Interviewer: The target is the toxin CcdB, with this sequence: MQFHIYRNGSKNKNYPYLVDVQSNLVDLLTTRVVIPLVHASYVQAKLAERICPIIEIEGESFILMTHEMASVDAAILREEVGSALPWRAEIKGAIDFLFDGF

The starting antibody Fv, numbered sequentially along each chain, is: VH: QVQLQQSGPRLVRPSQTLSLTCAISGDSITSRLISWSWIRQSPSRGLEWLGRTYYNLRWINDYAVSVKSRITVNPDTSRNQFTLQLNSVTPEDTALYYCARGEHEPFGAITYFDYWGQGTLVTVSS VL: QSALTQPASVSGSPGQSITISCTGTSSDIGENAFVSWYQQHPDKAPKVLLYEVSERASGVSSRFSGSKSGNTASLTISGLQAEDQADYHCSSSVILIGLVFGGGTKLTVL

Modelled complex:
């Protein structure tokens, strides 16, 4: 579901969660377009905040790694752990900036 | 059968730009889950990954912190090749330079380098 | 940027087993799944042996095996042969830093 947050079922343990950003109207394939989340404590360098907004999950801060957007097998979207709807505007803004520069 | 063929000058003067080219055969530079990297080797520092370019919906570049201010890696899809530009070189940039193809997982982590160019020994001196 | 520590050299006799260590931190080895090992003969480019800690690349002998415990990854070569004399490099792909190599280990086969 678009803007739902799922546990990452892939081998990449540095990205514990995935945000589904694909429209719910485009659900014809076994894949979903996702953006990975990294715990803010793992980042030693300042990232561009406009591309990499911060999202909170149960009081902990995660960075949306928008430039690491990928189409993945839906099977790696494991249990849902929350919703990114409160950050919908920031996420859409990051995606728009990534593709359009605005 | 994938092959990487390197070309470029072997002698570069200090403060100039080091430029190398890697031509790809047997694969496409836009291949999914494939990264195109430059790696150098010297006796004092061993193997050093310098940076990469890869295609995932758009061209993405990542550079090692040690060279990030001086490096550019450019793809050329029409010629199926990629280049290294390293600006403002010093004698400490003297090394054996390799281009390499590597697989990466969907979120961009390089898993390994499976094909390497033949190597180009670049000397930076007056 | 984190450096991976390898012994400068190791040696063994034909038929023996040897182990080469690659030590880093929790962020580059400890919790990281993307550790690789390369063999390099003189005047040749490196050749991948193992990836993802323990997976053998295509065509690599089962004499080569890999493991990880804590912040140390290990390459084990069993049934040592003269052709195994080479340099061995470990690497780790660290998401926000890129990729780092160990300093390399020269293996001598007596």
């Amino acid at each position: 579901m678009q803007f739902h947050i799922y546990r990452n079922g892939s081998k990449n343990k540095n990205y514990p969660y995935l945000v589904d950003v694909q429209s719910n109207l485009v659900d014809l394939l076994t894949t979903r377009v996702v953006i990975p989340l990294v715990h803010a404590s793992y980042v030693q360098a300042k990232l561009a905040e406009r591309i990499c907004p911060i999202i909170e999950i149960e009081g902990e801060s995660f960075i949306l790694m928008t430039h690491e957007m990928a189409s993945v097998d839906a099977a790696i979207l494991r249990e849902e752990v929350g919703s990114a709807l409160p950050w919908r505007a920031e996420i859409k803004g990051a995606i728009d900036f990534l593709f359009d520069g605005f | 059968q994938v092959q990487l063929q390197q070309s470029g000058p072997r002698l570069v003067r200090p403060s100039q730009t080091l430029s190398l080219t890697c031509a790809i055969s047997g694969d496409s530079i836009t291949s999914r889950l494939i990264s195109w990297s430059w790696i150098r080797q010297s006796p004092s520092r061993g193997l050093e990954w310098l940076g990469r370019t890869y295609y995932n919906l758009r061209w993405i570049n990542d550079y090692a912190v040690s060279v990030k201010s001086r490096i550019t890696v450019n793809p050329d899809t029409s010629r199926n090749q990629f280049t290294l530009q390293l600006n403002s070189v010093t004698p400490e940039d003297t090394a054996l330079y390799y281009c390499a193809r590597g697989e990466h997982e969907p979120f961009g982590a390089i898993t390994y380098f499976d094909y390497w160019g033949q190597g180009t020994l670049v000397t930076v001196s007056s | 940027q984190s450096a991976l520590t390898q012994p400068a050299s190791v040696s063994g006799s034909p038929g023996q087993s040897i182990t080469i260590s690659c030590t880093g931190t929790s962020s580059d080895i400890g919790e990281n799944a993307f550790v690789s090992w390369y063999q390099q003969h003189p005047d040749k480019a490196p050749k991948v042996l193992l990836y993802e800690v323990s997976e053998r690349a295509s065509g690599v002998s089962s004499r080569f095996s890999g493991s990880k415990s804590g912040n140390t990854a290990s390459l084990t070569i069993s049934g040592l042969q003269a052709e195994d004399q080479a340099d061995y490099h470990c690497s780790s792909s660290v998401i926000l830093i890129g990729l780092v190599f160990g300093g390399g280990t020269k293996l001598t086969v007596l």

Designer: None of these binders has been made or tested, so every structure and binding effect is a prediction.

Interviewer: The first step pairs VH E105S with VH F107I, both in CDR-H3. The glutamate hydrogen-bonds to target N12, and the phenylalanine lies against target Y15, L18, V34, P36, A70, V72 and I76. Which way does binding move?

Designer: Sharply downward, in the prediction. No reliable bound arrangement emerges, so the start remains the running best. Serine may fall short of target N12, and isoleucine may fit the hydrophobic patch poorly, but this step cannot separate the two.

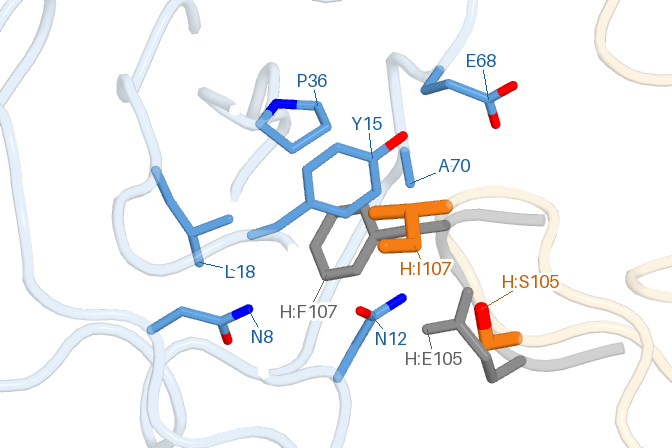
VH F107I and E105S are overlaid on the earlier pose near target N12, Y15, L18 and A70, with old side chains gray, new ones orange and target residues blue. Throughout, dashed lines are the polar contacts of just the one model drawn; the discussion ignores those that don't recur across predictions.

Interviewer: VH F107Q changes that same ring, together with VL I95T in CDR-L3, where the isoleucine rests on target N14 and Y15. What's the binding outcome?

Designer: A large predicted reduction, again without a dependable complex. Both mutations put polar groups where hydrocarbon meets the target, and burying those without partners is probably costly.

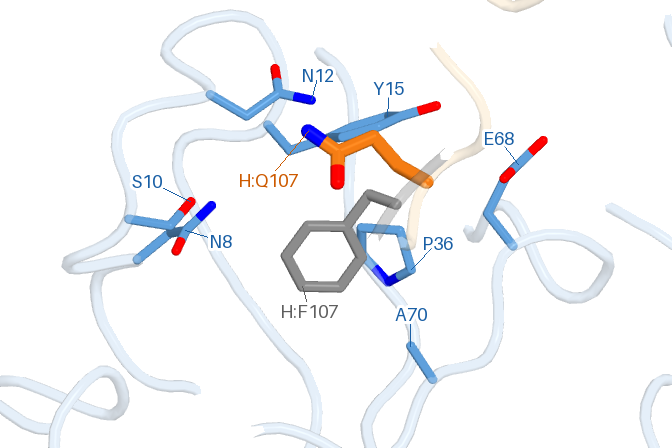
VH F107Q is overlaid on the earlier pose beside target N12, Y15, P36 and A70.

Interviewer: If the binder carried only VL I95F, replacing that isoleucine beside target N14 and Y15, would binding get stronger?

Designer: Yes, it is predicted to get much stronger, and this becomes the running best. The phenylalanine keeps both contacts and also reaches target V38. Its larger, flat side chain seems to cover surface that isoleucine leaves open.

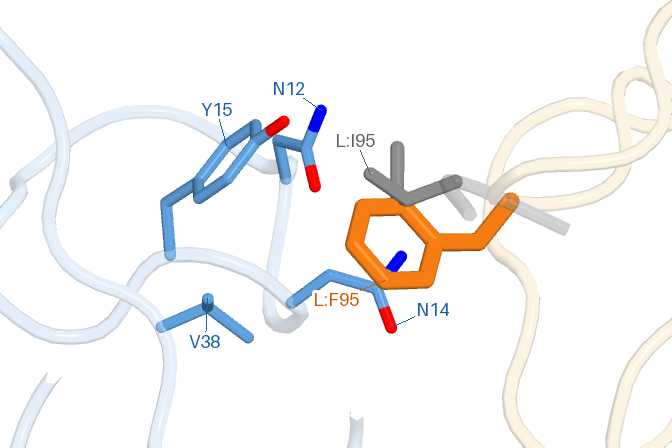
VL I95F is shown with target N12, N14, Y15 and V38.

Interviewer: VL F95G takes that ring away from target N14, Y15 and V38. Gain, loss, or wash?

Designer: A predicted loss, so phenylalanine stays. The glycine backbone hydrogen-bonds to target N14, and neighboring VL L96 now touches target Y15, but these apparently cannot replace the ring's packing.

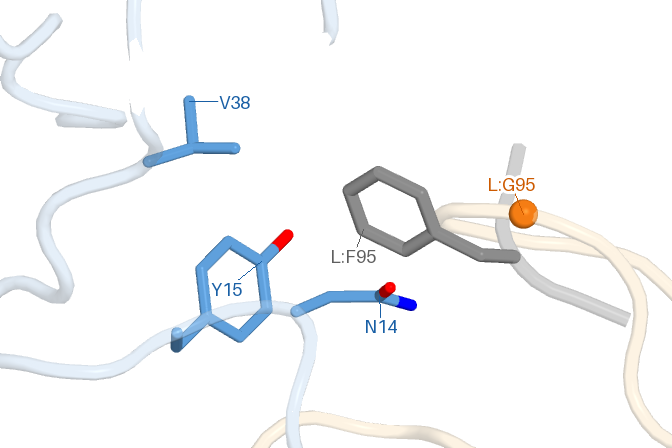
VL F95G appears beside target N14, Y15 and V38.

Interviewer: VH I60K changes a CDR-H2 residue with no lasting target contact, while VH F107L replaces the ring on the broad patch around target Y15 and L18. Good or bad for binding?

Designer: Good, by the prediction, and both mutations join the running best. The lysine hydrogen-bonds to the backbone of target M69, and VH N56 gains contact with target S71. The leucine keeps only target Y15 and L18. The CDR-H2 gains may outweigh that smaller footprint, but neither mutation appears alone, so leucine is not shown to beat phenylalanine.

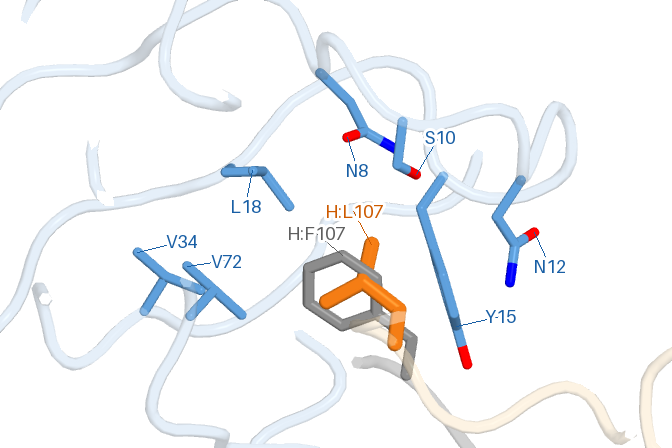
VH F107L is shown among target Y15, L18, V34 and V72.

Interviewer: Also in CDR-H2, VH L57 sits against target V33, M69, A70 and S71, and VH R58 hydrogen-bonds to the backbone of target H67. With VH L57M and R58D, does the binder hold on any differently?

Designer: Yes, it is expected to lose much of its hold. The binder shifts, and neither new residue stays in touch with the target. Flexible methionine may pack less snugly, and aspartate cannot donate a hydrogen bond as arginine does. Either could be responsible, and neither is kept.

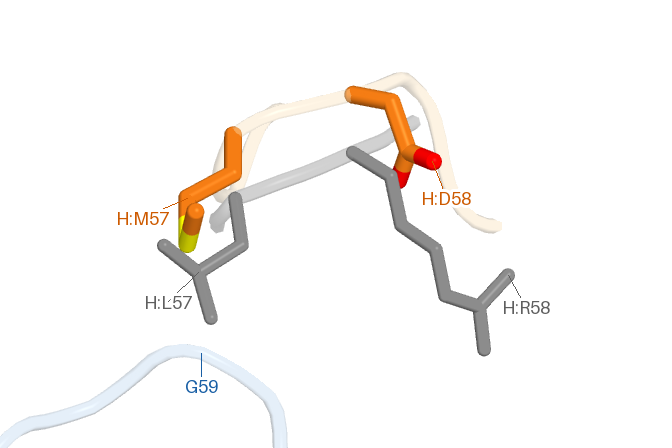
VH L57M and R58D are shown with target G59, the old binder overlaid on the new pose.

Interviewer: VH L107I swaps the leucine on target Y15 and L18 for its isomer. In which direction does binding change, if at all?

Designer: Downward: predicted binding deteriorates badly, with no trustworthy placement of the binder. Both residues are equally large and hydrophobic, so shape is the likely cause. Isoleucine branches right beside the backbone, whereas leucine and phenylalanine branch one carbon farther out, which may suit this loop and patch better.

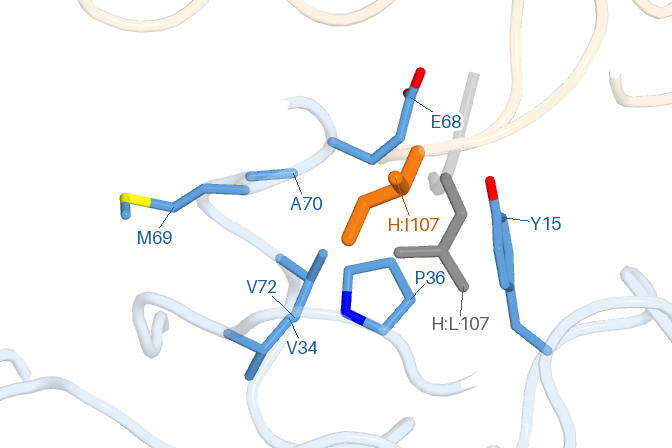
VH L107I is overlaid on the earlier pose near target Y15, V34, P36, A70 and V72.

Interviewer: VL F95N puts an amide where the ring meets target N14, Y15 and V38. What's the outcome?

Designer: A steep reduction in computed binding, and no convincing complex. Asparagine probably makes a poor partner for the tyrosine ring and valine. Lost bulk is unlikely to be the whole explanation, since glycine costs less, so an unsatisfied polar group may add to the penalty.

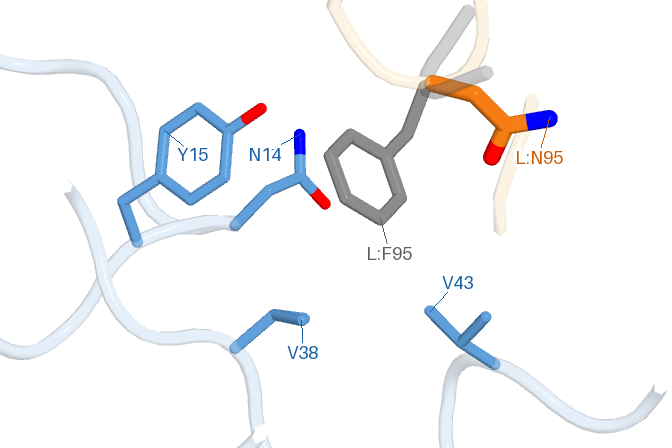
VL F95N is overlaid on the earlier pose with target N14, Y15, V38 and V43.

Interviewer: VH E105 both rests against target N12 and hydrogen-bonds to it. Would VH E105D make binding stronger?

Designer: No, it is predicted to weaken greatly instead, leaving the bound structure uncertain. Aspartate keeps the charge but is one carbon shorter. That suggests the position depends on reach, which also fits the earlier variant carrying serine.

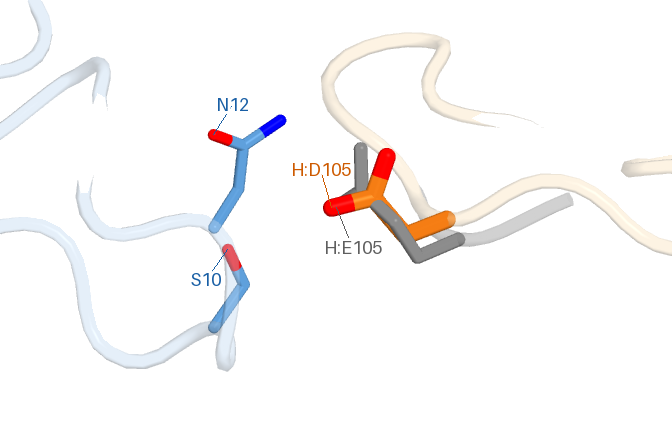
VH E105D is overlaid on the earlier pose next to target S10 and N12.

Interviewer: VH L57W enlarges the leucine lying on target V33, M69, A70 and S71. Is that a gain, a loss, or a wash?

Designer: A large predicted loss. Tryptophan hydrogen-bonds to the backbone of target M69 and touches target F99, but the leucine's packing disappears, as does that of VH N56 on target S71. The indole is probably too bulky for the leucine's place, and its new contacts do not appear to compensate.

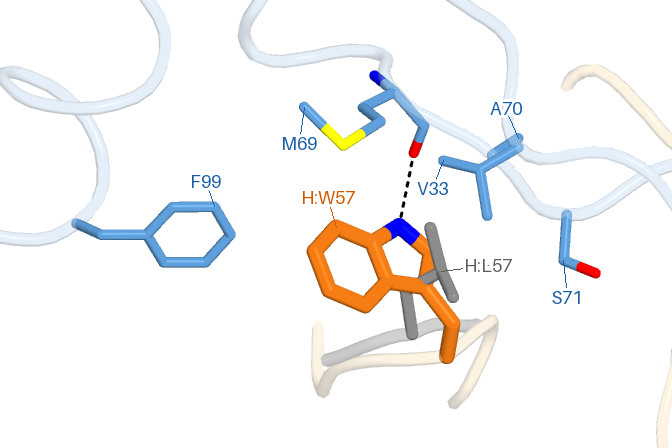
VH L57W is shown with target V33, M69, A70, S71 and F99.

Interviewer: VH P106L changes a CDR-H3 proline that only grazes target A70, V72 and I76. It comes with VL A57P, at a CDR-L2 position without a persistent contact. Good or bad?

Designer: Very bad for predicted binding, with no clear docking to inspect. Proline restricts the backbone, so removing one could loosen CDR-H3, while adding one could strain CDR-L2. The contacts alone do not explain the result.

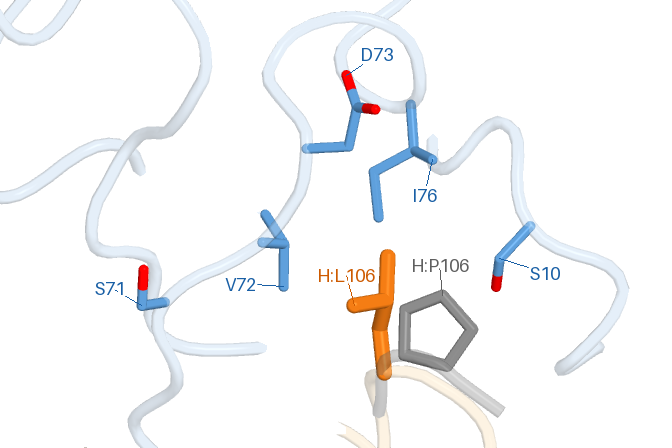
VH P106L is overlaid on the earlier pose near target S10, S71, V72 and I76.

Interviewer: Suppose that lightly touching proline changes through VH P106I, while VL F95L replaces the ring on target N14, Y15 and V38. Does the binder's grip change?

Designer: Yes, the modelled grip is far weaker, and the binder has no well-defined position. Both variants lacking this proline fare poorly, which hints that it shapes the loop. Each carries a second mutation, though, and losing the VL ring could be enough here.

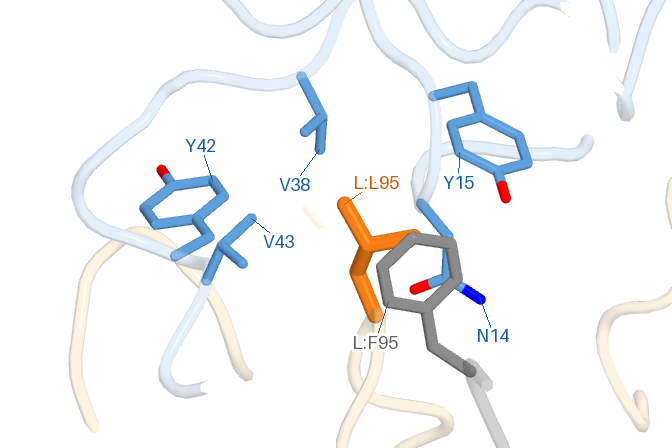
VL F95L appears with target N14, Y15, V38, Y42 and V43.

Interviewer: VL E52, in CDR-L2, forms a salt bridge with target K11. Which way does VL E52T take binding?

Designer: Far downward, according to the prediction, which offers no credible complex. Threonine is short and neutral, so the likely cost is leaving the target's lysine without its charged partner. The running best keeps the glutamate.

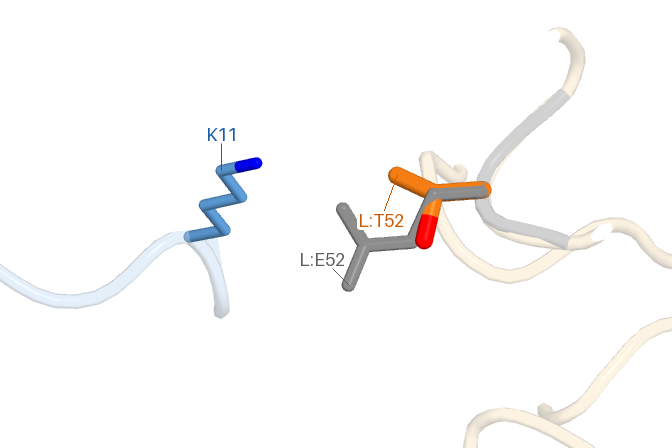
VL E52T is overlaid on the earlier pose beside target K11.

Interviewer: VH R58F replaces the arginine that bonds to the backbone of target H67, and VL A33D replaces a CDR-L1 alanine that just brushes target K11. What comes of that pair?

Designer: A predicted improvement, and both enter the running best. The phenylalanine settles against target F99, while the aspartate forms a salt bridge with target K13. Aromatic packing and charge pairing are both plausible contributors, and their shares cannot be told apart.

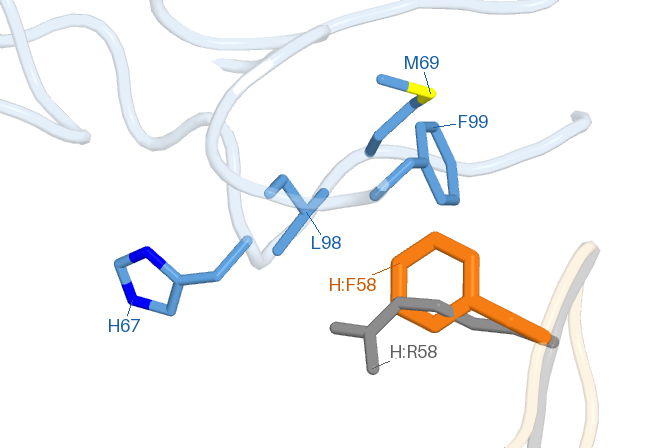
VH R58F is shown with target H67, M69, L98 and F99.

Interviewer: VL L96, in CDR-L3, makes only glancing contact with target Y42 and M65. If the binder carried VL L96K, would it bind more strongly?

Designer: No, predicted binding stays about the same, so leucine remains. The lysine makes a salt bridge with target E68, and the close approach of like charges between that glutamate and framework residue VH D62 disappears. Both look favorable, but the cost of stripping water from a flexible lysine and fixing it in place may cancel them.

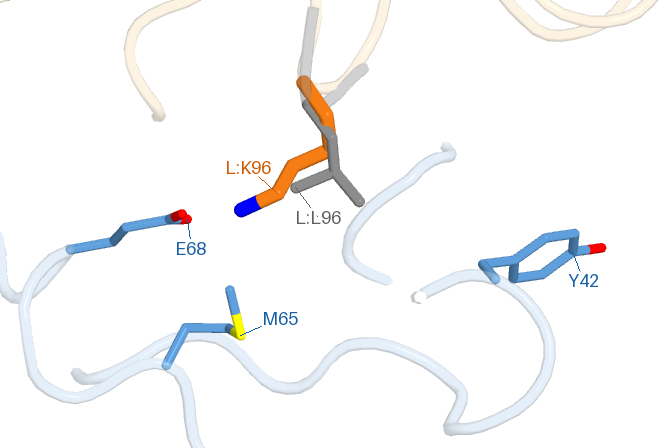
VL L96K appears beside target Y42, M65 and E68.

Interviewer: VH F58Y adds a hydroxyl to the ring touching target F99. Gain, loss, or wash?

Designer: A wash in the prediction, and phenylalanine stays. Tyrosine keeps the contact with target F99 and hydrogen-bonds to the backbone of target H67, as arginine does. That bond may simply replace one with water, for little net benefit.

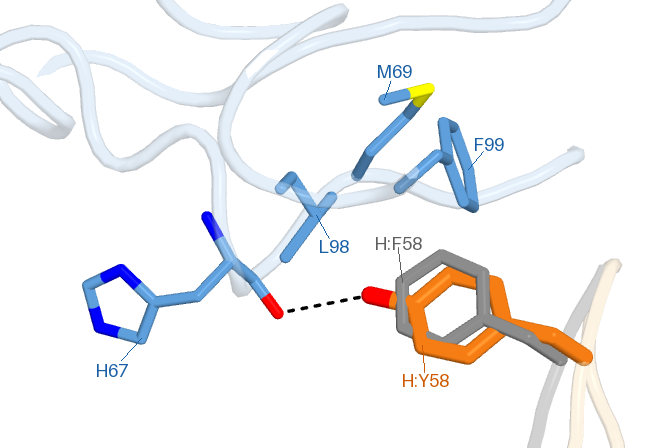
VH F58Y is shown with target H67, M69, L98 and F99.

Interviewer: Which design comes out best overall?

Designer: The one carrying VH R58F, I60K and F107L with VL A33D and I95F, which is predicted to bind far better than the start. Its sequence is: VH: QVQLQQSGPRLVRPSQTLSLTCAISGDSITSRLISWSWIRQSPSRGLEWLGRTYYNLFWKNDYAVSVKSRITVNPDTSRNQFTLQLNSVTPEDTALYYCARGEHEPLGAITYFDYWGQGTLVTVSS VL: QSALTQPASVSGSPGQSITISCTGTSSDIGENDFVSWYQQHPDKAPKVLLYEVSERASGVSSRFSGSKSGNTASLTISGLQAEDQADYHCSSSVFLIGLVFGGGTKLTVL

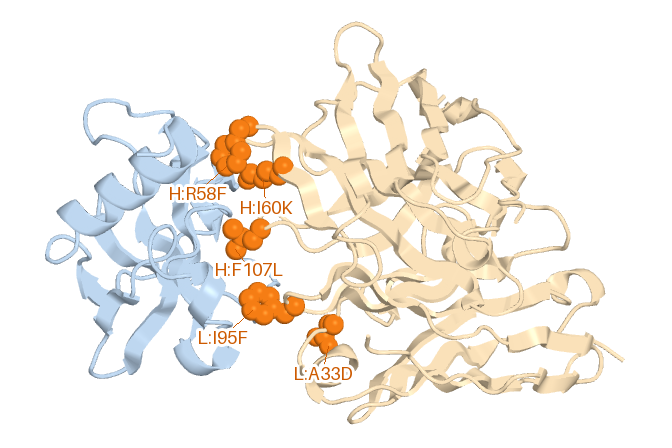
The whole final complex shows the target in pale blue and the binder in pale orange, with side chains that differ from the start as orange spheres.

Interviewer: What does this target want from a binder?

Designer: The predictions favor hydrophobic side chains of particular shapes. That means phenylalanine at VL 95 against target N14, Y15 and V38, and leucine at VH 57 against target V33 and M69 through S71. Leucine or phenylalanine at VH 107 covers target Y15 and L18, while phenylalanine and tyrosine serve about equally at VH 58, beside target F99.

They also favor acidic residues around the target loop from S10 to K13. In the best design, VH E105 hydrogen-bonds to target S10 and N12, VL E52 pairs with target K11, and VL D33 pairs with target K13. Elsewhere, VH K60 bonds to the backbone of target M69. Support for those last two, and for keeping VH P106, comes only from paired mutations.

The predictions argue against shortening VH E105, neutralizing VL E52, placing isoleucine at VH 107 or tryptophan at VH 57, and making VL 95 small or polar. An extra hydrogen bond or salt bridge does not by itself ensure better predicted binding, especially when it costs packing that already fits.